# Mutating a nanobody against a CopC domain-containing protein

The target is a CopC domain-containing protein from Alphaproteobacteria: MRLITFALLVLAATSTGALAHSKAEQTTPANEATVASVDVIEMRFDDPMRVTAISMTGPDGDVAIARETGMDAVTEFRALPPAGLPDGAYTVDWRGLSSDGHPMQGTFGFTIAD

The starting binder is a nanobody, numbered sequentially along its chain: QVQLVESGGGLVQAGGSLRLSCAASGSTFGIEVMGWYRQAPGKQRELVAAITSEGMTFYADSVKGRFTISRGNAKNTVYLQMNSLSVEDTAVYYCAAIKDELDRDTGQSTWVAYWGQGTQVTVSS

Every structure and outcome here is a model's prediction, not an experimental result.

## Step 1: p.Val112Thr and p.Ala113Met

Evaluate p.Val112Thr with p.Ala113Met: better binder, worse binder, or equivalent?

Prediction: Equivalent. In the binder's CDR3 loop, Val112 grazes target Pro103, whereas threonine makes no lasting contact. Met113 rests against that proline just as alanine does. The pose shifts and binder Trp111 reaches target Leu97, without net benefit, so the starting design stays.

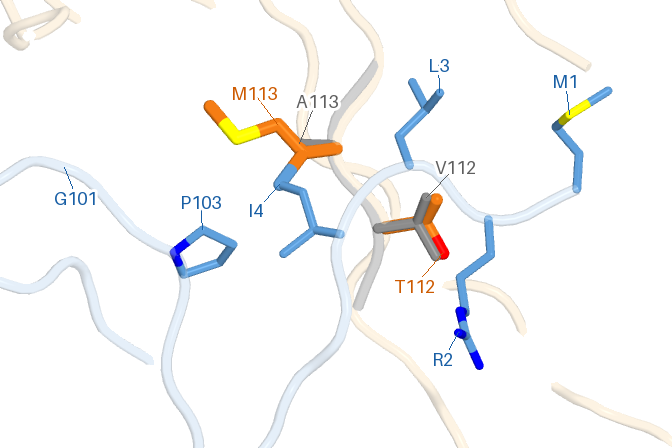
p.Val112Thr and p.Ala113Met, with old side chains in gray, new ones in orange and target residues, including Gly101 and Pro103, in blue. The close-ups each come from a single predicted structure, whose polar contacts are dashed; the text counts only contacts that most of the models share.

## Step 2: p.Glu32Asn

Does the p.Glu32Asn variant bind less or more avidly than the best design so far?

Prediction: Equally avidly. Glu32 in the binder's CDR1 forms a salt bridge with target Arg95. Neutral asparagine gives this up and finds no steady partner, which suggests that the bridge is dispensable. Glutamate stays.

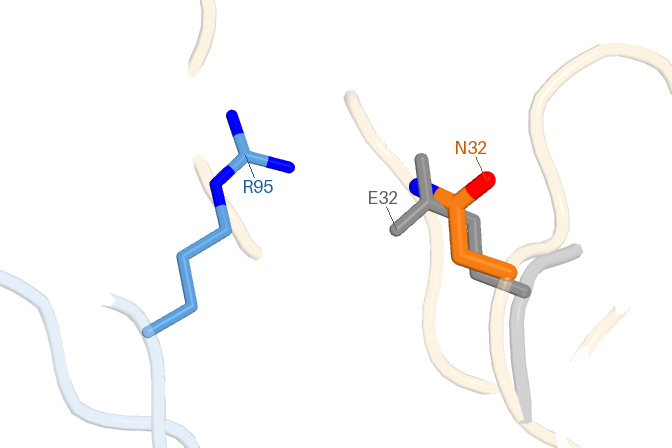
p.Glu32Asn beside target Arg95.

## Step 3: p.Trp111Phe

Up, down, or flat: how does p.Trp111Phe affect binding?

Prediction: Up. Tryptophan in CDR3 lies against target Arg95, Gly96, Pro103 and Met104. Phenylalanine keeps Arg95 and Pro103 and adds Gln105, through both packing and a backbone hydrogen bond.

As the pose shifts, binder Val33 meets target Thr52, while binder Glu32 loses its salt bridge and binder Ala113 leaves target Pro103. The smaller ring may let CDR3 settle better against the target strand. The mutation is carried forward.

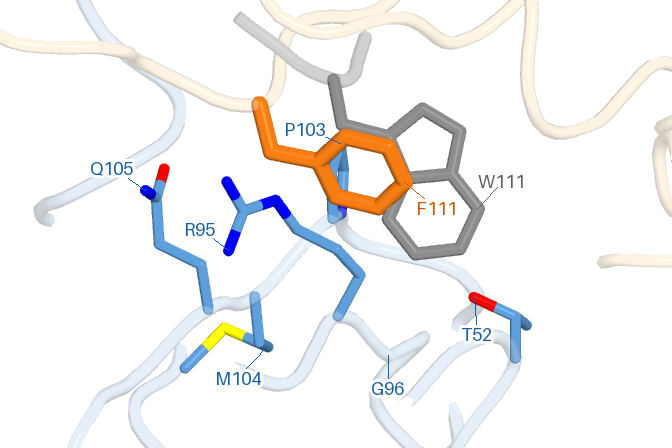
p.Trp111Phe among target Arg95, Gly96, Pro103, Met104 and Gln105.

## Step 4: p.Phe58Asn and p.Thr110Ile

Evaluate p.Phe58Asn with p.Thr110Ile: better binder, worse binder, or equivalent?

Prediction: Far better binder. In CDR2, Asn58 preserves phenylalanine's contacts with target Arg50 and Met71 and adds hydrogen bonds to that arginine and the methionine's backbone. CDR3 position 110 only brushes target Gln105, before and after.

The pose moves, bringing binder Glu32, Leu47 and Thr52 against target Ala53, Arg50 and Thr52, respectively. Position 58 shows the clearer change in contacts, but neither mutation is tested alone, so the gain belongs to the pair. Both are kept.

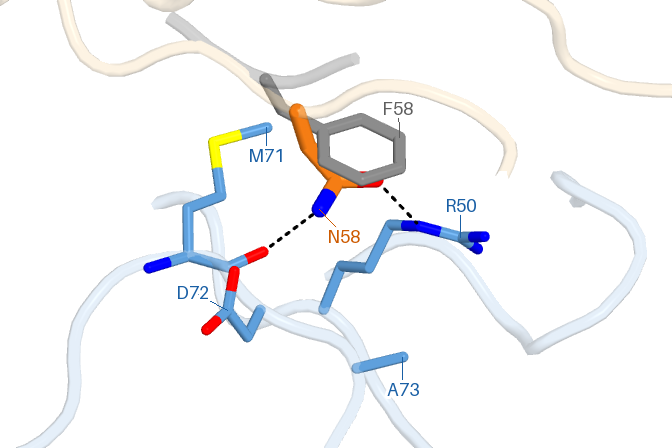
p.Phe58Asn with target Arg50, Met71, Asp72 and Ala73.

## Step 5: p.Ser109Gly

May I ask whether the p.Ser109Gly variant binds less or more avidly than the best design so far?

Prediction: Less avidly. Either residue at this CDR3 position makes a backbone hydrogen bond to target Gln105, so the contacts do not explain the loss. Glycine's flexibility may make the loop costlier to hold in its bound shape. The mutation is dropped.

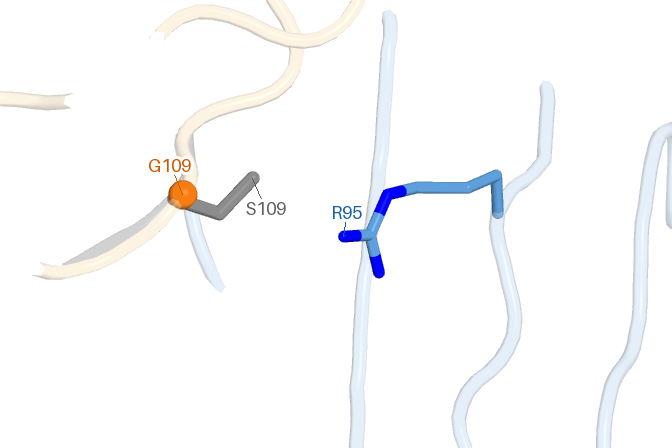
p.Ser109Gly, shown with target Arg95.

## Step 6: p.Phe111Trp

Up, down, or flat: how does p.Phe111Trp affect binding?

Prediction: Sharply down. Restored to CDR3, tryptophan retains phenylalanine's contacts with target Arg95, Pro103 and Gln105 and also touches Met104. Binder Asn58 gains a hydrogen bond to target Asp72, while binder Glu32 leaves target Ala53.

Extra contacts need not mean a better fit. Together with step 3, this suggests that the larger ring suits the site poorly. Phenylalanine stays.

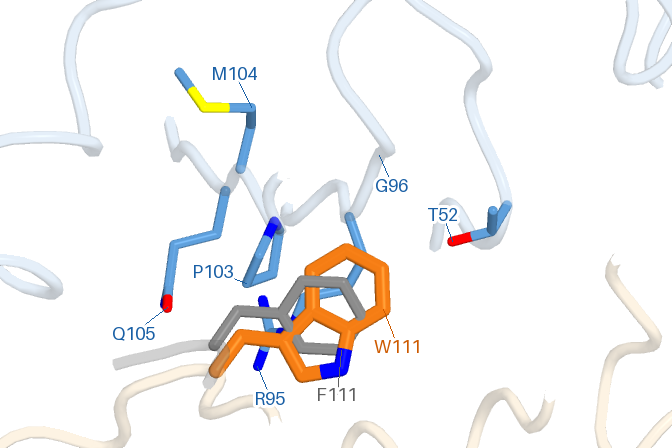
p.Phe111Trp among target Arg95, Gly96, Pro103, Met104 and Gln105.

## Step 7: p.Ser109Ile

Evaluate p.Ser109Ile: better binder, worse binder, or equivalent?

Prediction: Better binder. The backbone hydrogen bond from CDR3 to target Gln105 persists, and no new contact accounts for the gain. Isoleucine branches at its beta carbon and favors an extended backbone, so it may steady this segment where glycine would loosen it. Ile109 joins the best design so far.

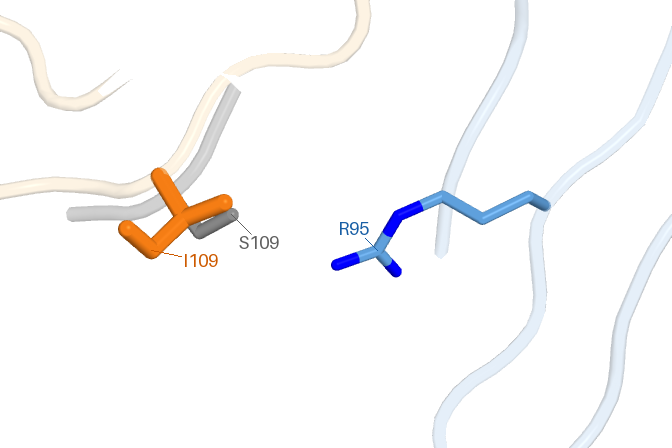
p.Ser109Ile, shown with target Arg95.

## Step 8: p.Asn58His

Does the p.Asn58His variant bind less or more avidly than the best design so far?

Prediction: Far less avidly. Histidine in CDR2 still touches target Arg50 and hydrogen-bonds to it, but loses both the packing and the backbone hydrogen bond with target Met71. Its rigid ring may be unable to fit against both residues at once. Asparagine is retained.

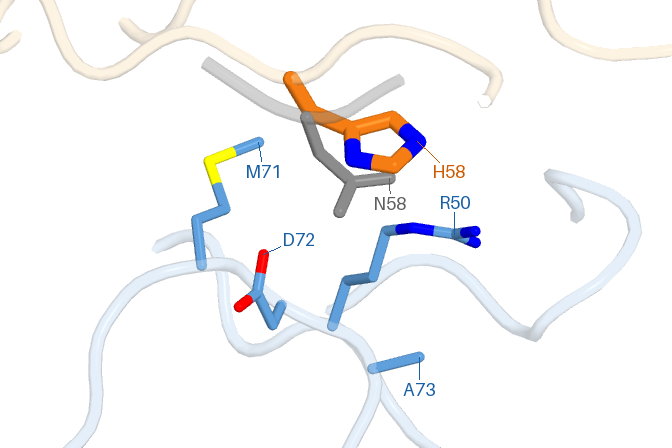
p.Asn58His with target Arg50, Met71, Asp72 and Ala73.

## Step 9: p.Val112Arg

Up, down, or flat: how does p.Val112Arg affect binding?

Prediction: Flat. Valine in CDR3 has only a glancing contact with target Pro103, and the long, positively charged arginine finds no stable partner. As in step 1, this side chain seems to contribute little to the interface. Valine stays.

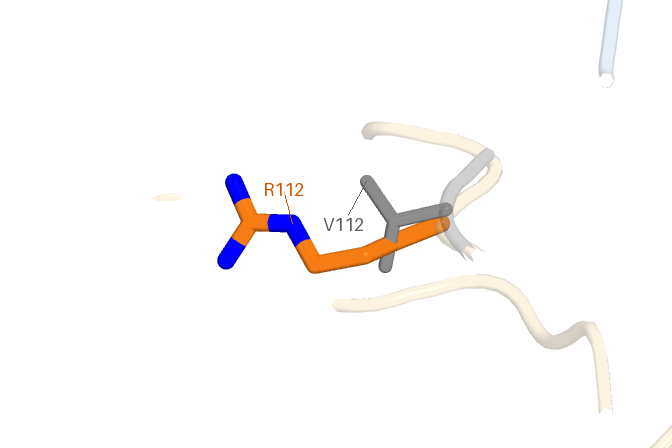
p.Val112Arg, with no target residue close enough to draw.

## Step 10: p.Gln108Glu

Evaluate p.Gln108Glu: better binder, worse binder, or equivalent?

Prediction: Equivalent. Neither glutamine nor glutamate at this CDR3 position engages the target consistently. The added negative charge probably has nothing near enough to attract or repel, and the mutation is not kept.

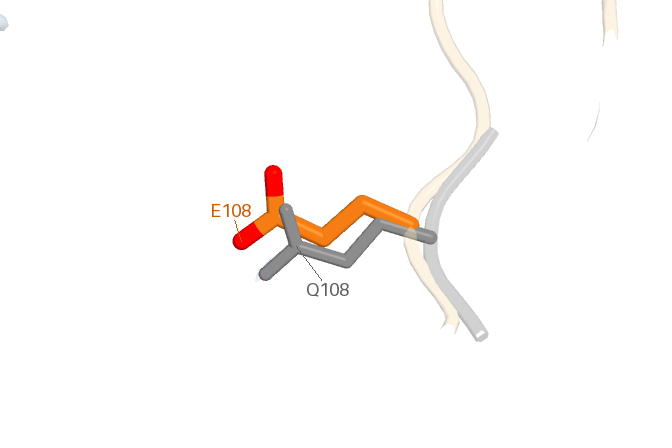
p.Gln108Glu, with no target residue near enough to show.

## Step 11: p.Asn58Met

May I ask whether the p.Asn58Met variant binds less or more avidly than the best design so far?

Prediction: Equally avidly. Methionine gives up asparagine's hydrogen bonds but keeps CDR2 against target Arg50 and Met71, and also reaches target Thr52. In the shifted pose, binder Tyr59 makes a backbone hydrogen bond to target Arg50, and binder Lys64 forms a salt bridge with target Asp72.

Meanwhile, binder Glu32 leaves target Ala53, and binder Thr52 leaves target Thr52 and Met71. These gains and losses appear to cancel, so asparagine stays.

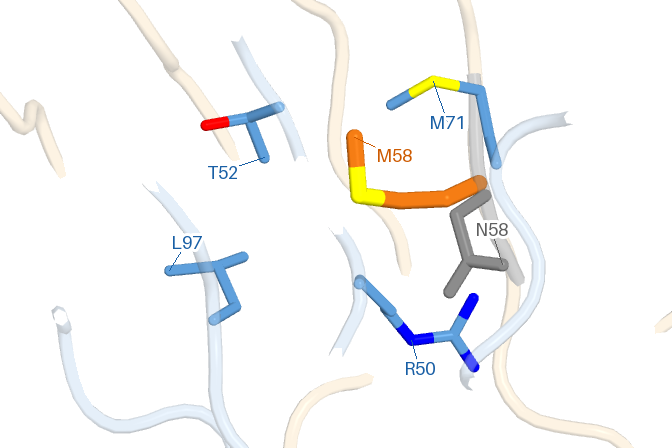
p.Asn58Met with target Arg50, Thr52, Met71 and Leu97.

## Step 12: p.Asn58Pro

Up, down, or flat: how does p.Asn58Pro affect binding?

Prediction: Steeply down. Proline still touches target Arg50 and Met71, without the hydrogen bonds. The pose shifts, and binder Glu32 and Thr52 lose the same packing as in step 11. Binder Glu32 and Lys64 gain salt bridges to target Arg95 and Asp72, and binder Ala113 meets target Pro103.

Since methionine does without those hydrogen bonds, the likelier problem is that proline, with its constrained ring and missing amide hydrogen, distorts the CDR2 backbone. It is dropped.

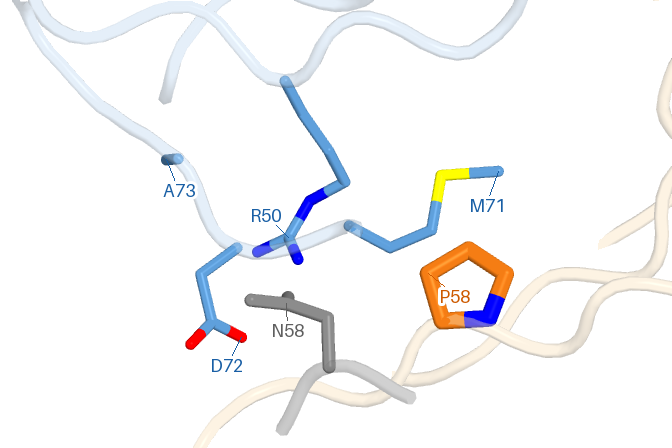
p.Asn58Pro with target Arg50, Met71, Asp72 and Ala73.

## Step 13: p.Thr57Met

Evaluate p.Thr57Met: better binder, worse binder, or equivalent?

Prediction: Equivalent. Threonine at this CDR2 position only skims target Met71, and the longer, more hydrophobic methionine does no more. The position seems peripheral, and threonine remains.

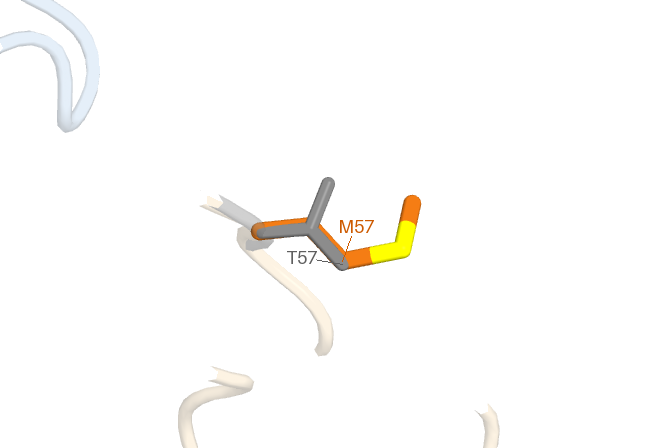
p.Thr57Met, with no target residue close enough to draw.

## Step 14: p.Ile98Thr and p.Phe111Met

Does the variant with p.Ile98Thr and p.Phe111Met bind less or more avidly than the best design so far?

Prediction: Far less avidly. In CDR3, Ile98 sits against target Pro103, whereas the smaller, polar threonine merely grazes it and target Leu97. Binder Met111 keeps phenylalanine's contacts with target Arg95, Pro103 and Gln105, yet the nanobody adopts a different pose.

Weaker hydrophobic packing at 98, loss of the flat ring at 111, or both could be responsible. Neither mutation is kept.

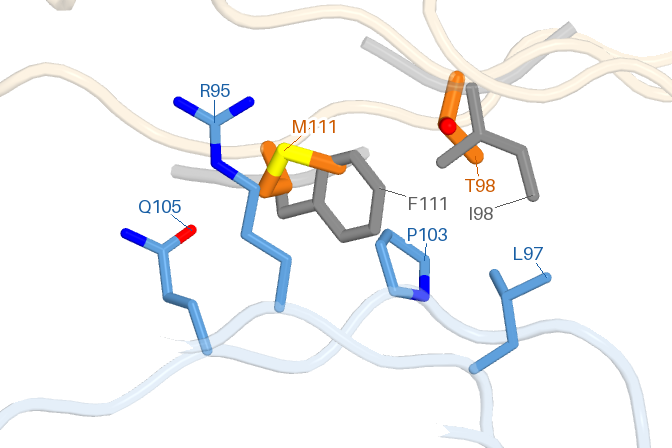
p.Ile98Thr and p.Phe111Met with target Arg95, Leu97, Pro103 and Gln105.

## Step 15: p.Asn58Ala and p.Ile109Thr

Up, down, or flat: how do p.Asn58Ala and p.Ile109Thr together affect binding?

Prediction: Flat. Alanine in CDR2 loses the hydrogen bonds but still touches target Arg50 and Met71, although binder Leu47 parts from that arginine. Threonine in CDR3 maintains the backbone hydrogen bond to target Gln105 and, like isoleucine, is beta-branched.

Both mutations may be tolerated, or one may offset the other. The binder keeps Asn58 and Ile109.

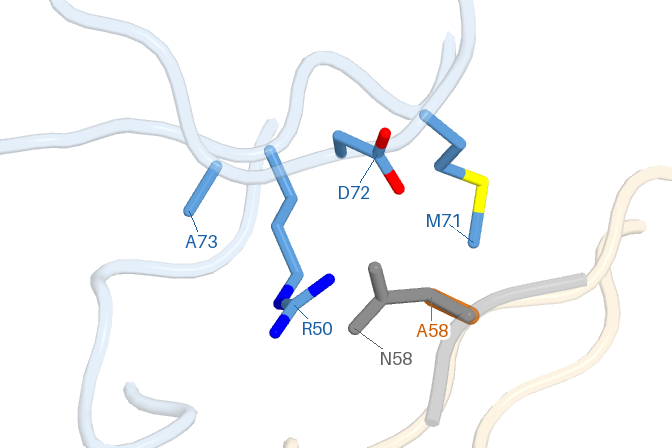
p.Asn58Ala with target Arg50, Met71, Asp72 and Ala73.

## Step 16: p.Asp100Ser

Evaluate p.Asp100Ser: better binder, worse binder, or equivalent?

Prediction: Far worse binder. Asp100 in the binder's CDR3 forms a salt bridge with target Arg95, which neutral serine cannot reproduce. The variant cannot be placed reliably on the target, so its contacts are unknown. The charge pair plausibly anchors the loop, and aspartate stays.

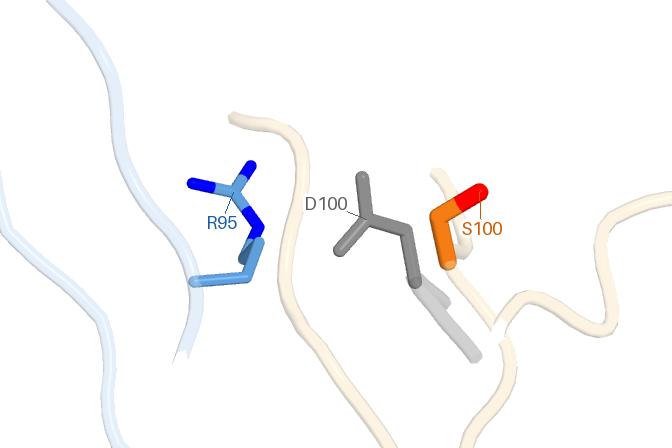
p.Asp100Ser, overlaid on the earlier design's pose beside target Arg95.

## Step 17: p.Asp100His

May I ask whether the p.Asp100His variant binds less or more avidly than the best design so far?

Prediction: Far less avidly. Histidine is bulkier than aspartate and offers target Arg95 no negative charge. Again, no dependable bound structure emerges. With a small and a large replacement both faring badly, the lost charge is the likeliest shared cause. Aspartate is retained.

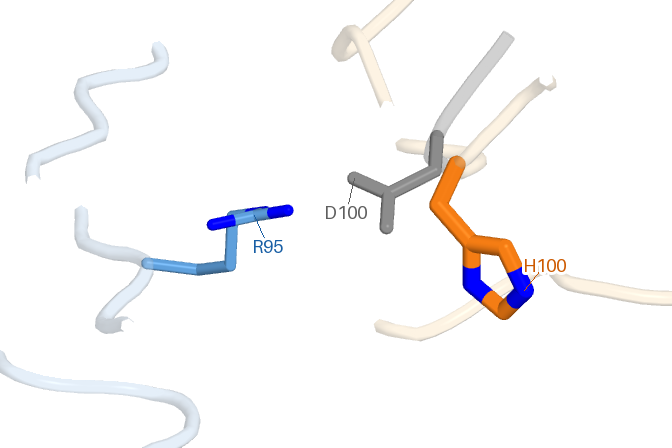
p.Asp100His, overlaid on the earlier design's pose beside target Arg95.

## Which design comes out best?

The design from step 7, carrying p.Phe58Asn, p.Ser109Ile, p.Thr110Ile and p.Trp111Phe, is predicted to bind far better than the start, and its interface is modelled with confidence.

Its sequence is: QVQLVESGGGLVQAGGSLRLSCAASGSTFGIEVMGWYRQAPGKQRELVAAITSEGMTNYADSVKGRFTISRGNAKNTVYLQMNSLSVEDTAVYYCAAIKDELDRDTGQIIFVAYWGQGTQVTVSS

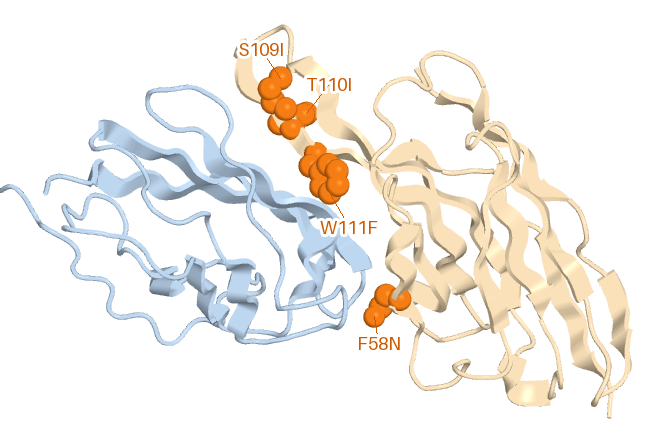
The whole final complex, with the target in pale blue, the binder in pale orange and side chains that differ from the start as orange spheres.

## What does this target want from a binder?

The predictions favor a CDR3 that engages the target strands bearing Arg95, Pro103 and Gln105. On the binder, that means a negative charge at 100 to pair with the arginine, and phenylalanine at 111 to lie against all three. Hydrophobic Ile98 also meets the proline, though its contribution is not isolated. At 109, which bonds to the glutamine through the backbone, isoleucine is favored, possibly for its shape preference.

At the patch formed by target Arg50 and Met71, they favor a small or flexible side chain at binder position 58 that touches both. Asparagine adds hydrogen bonds, but methionine does about as well, as does alanine alongside Thr109.

In the binder, the predictions argue against histidine or proline at 58, glycine at 109, tryptophan at 111, Thr98 combined with Met111, and removing the charge at 100. The mutations tried at 32, 57, 108, 112 and 113 make little predicted difference.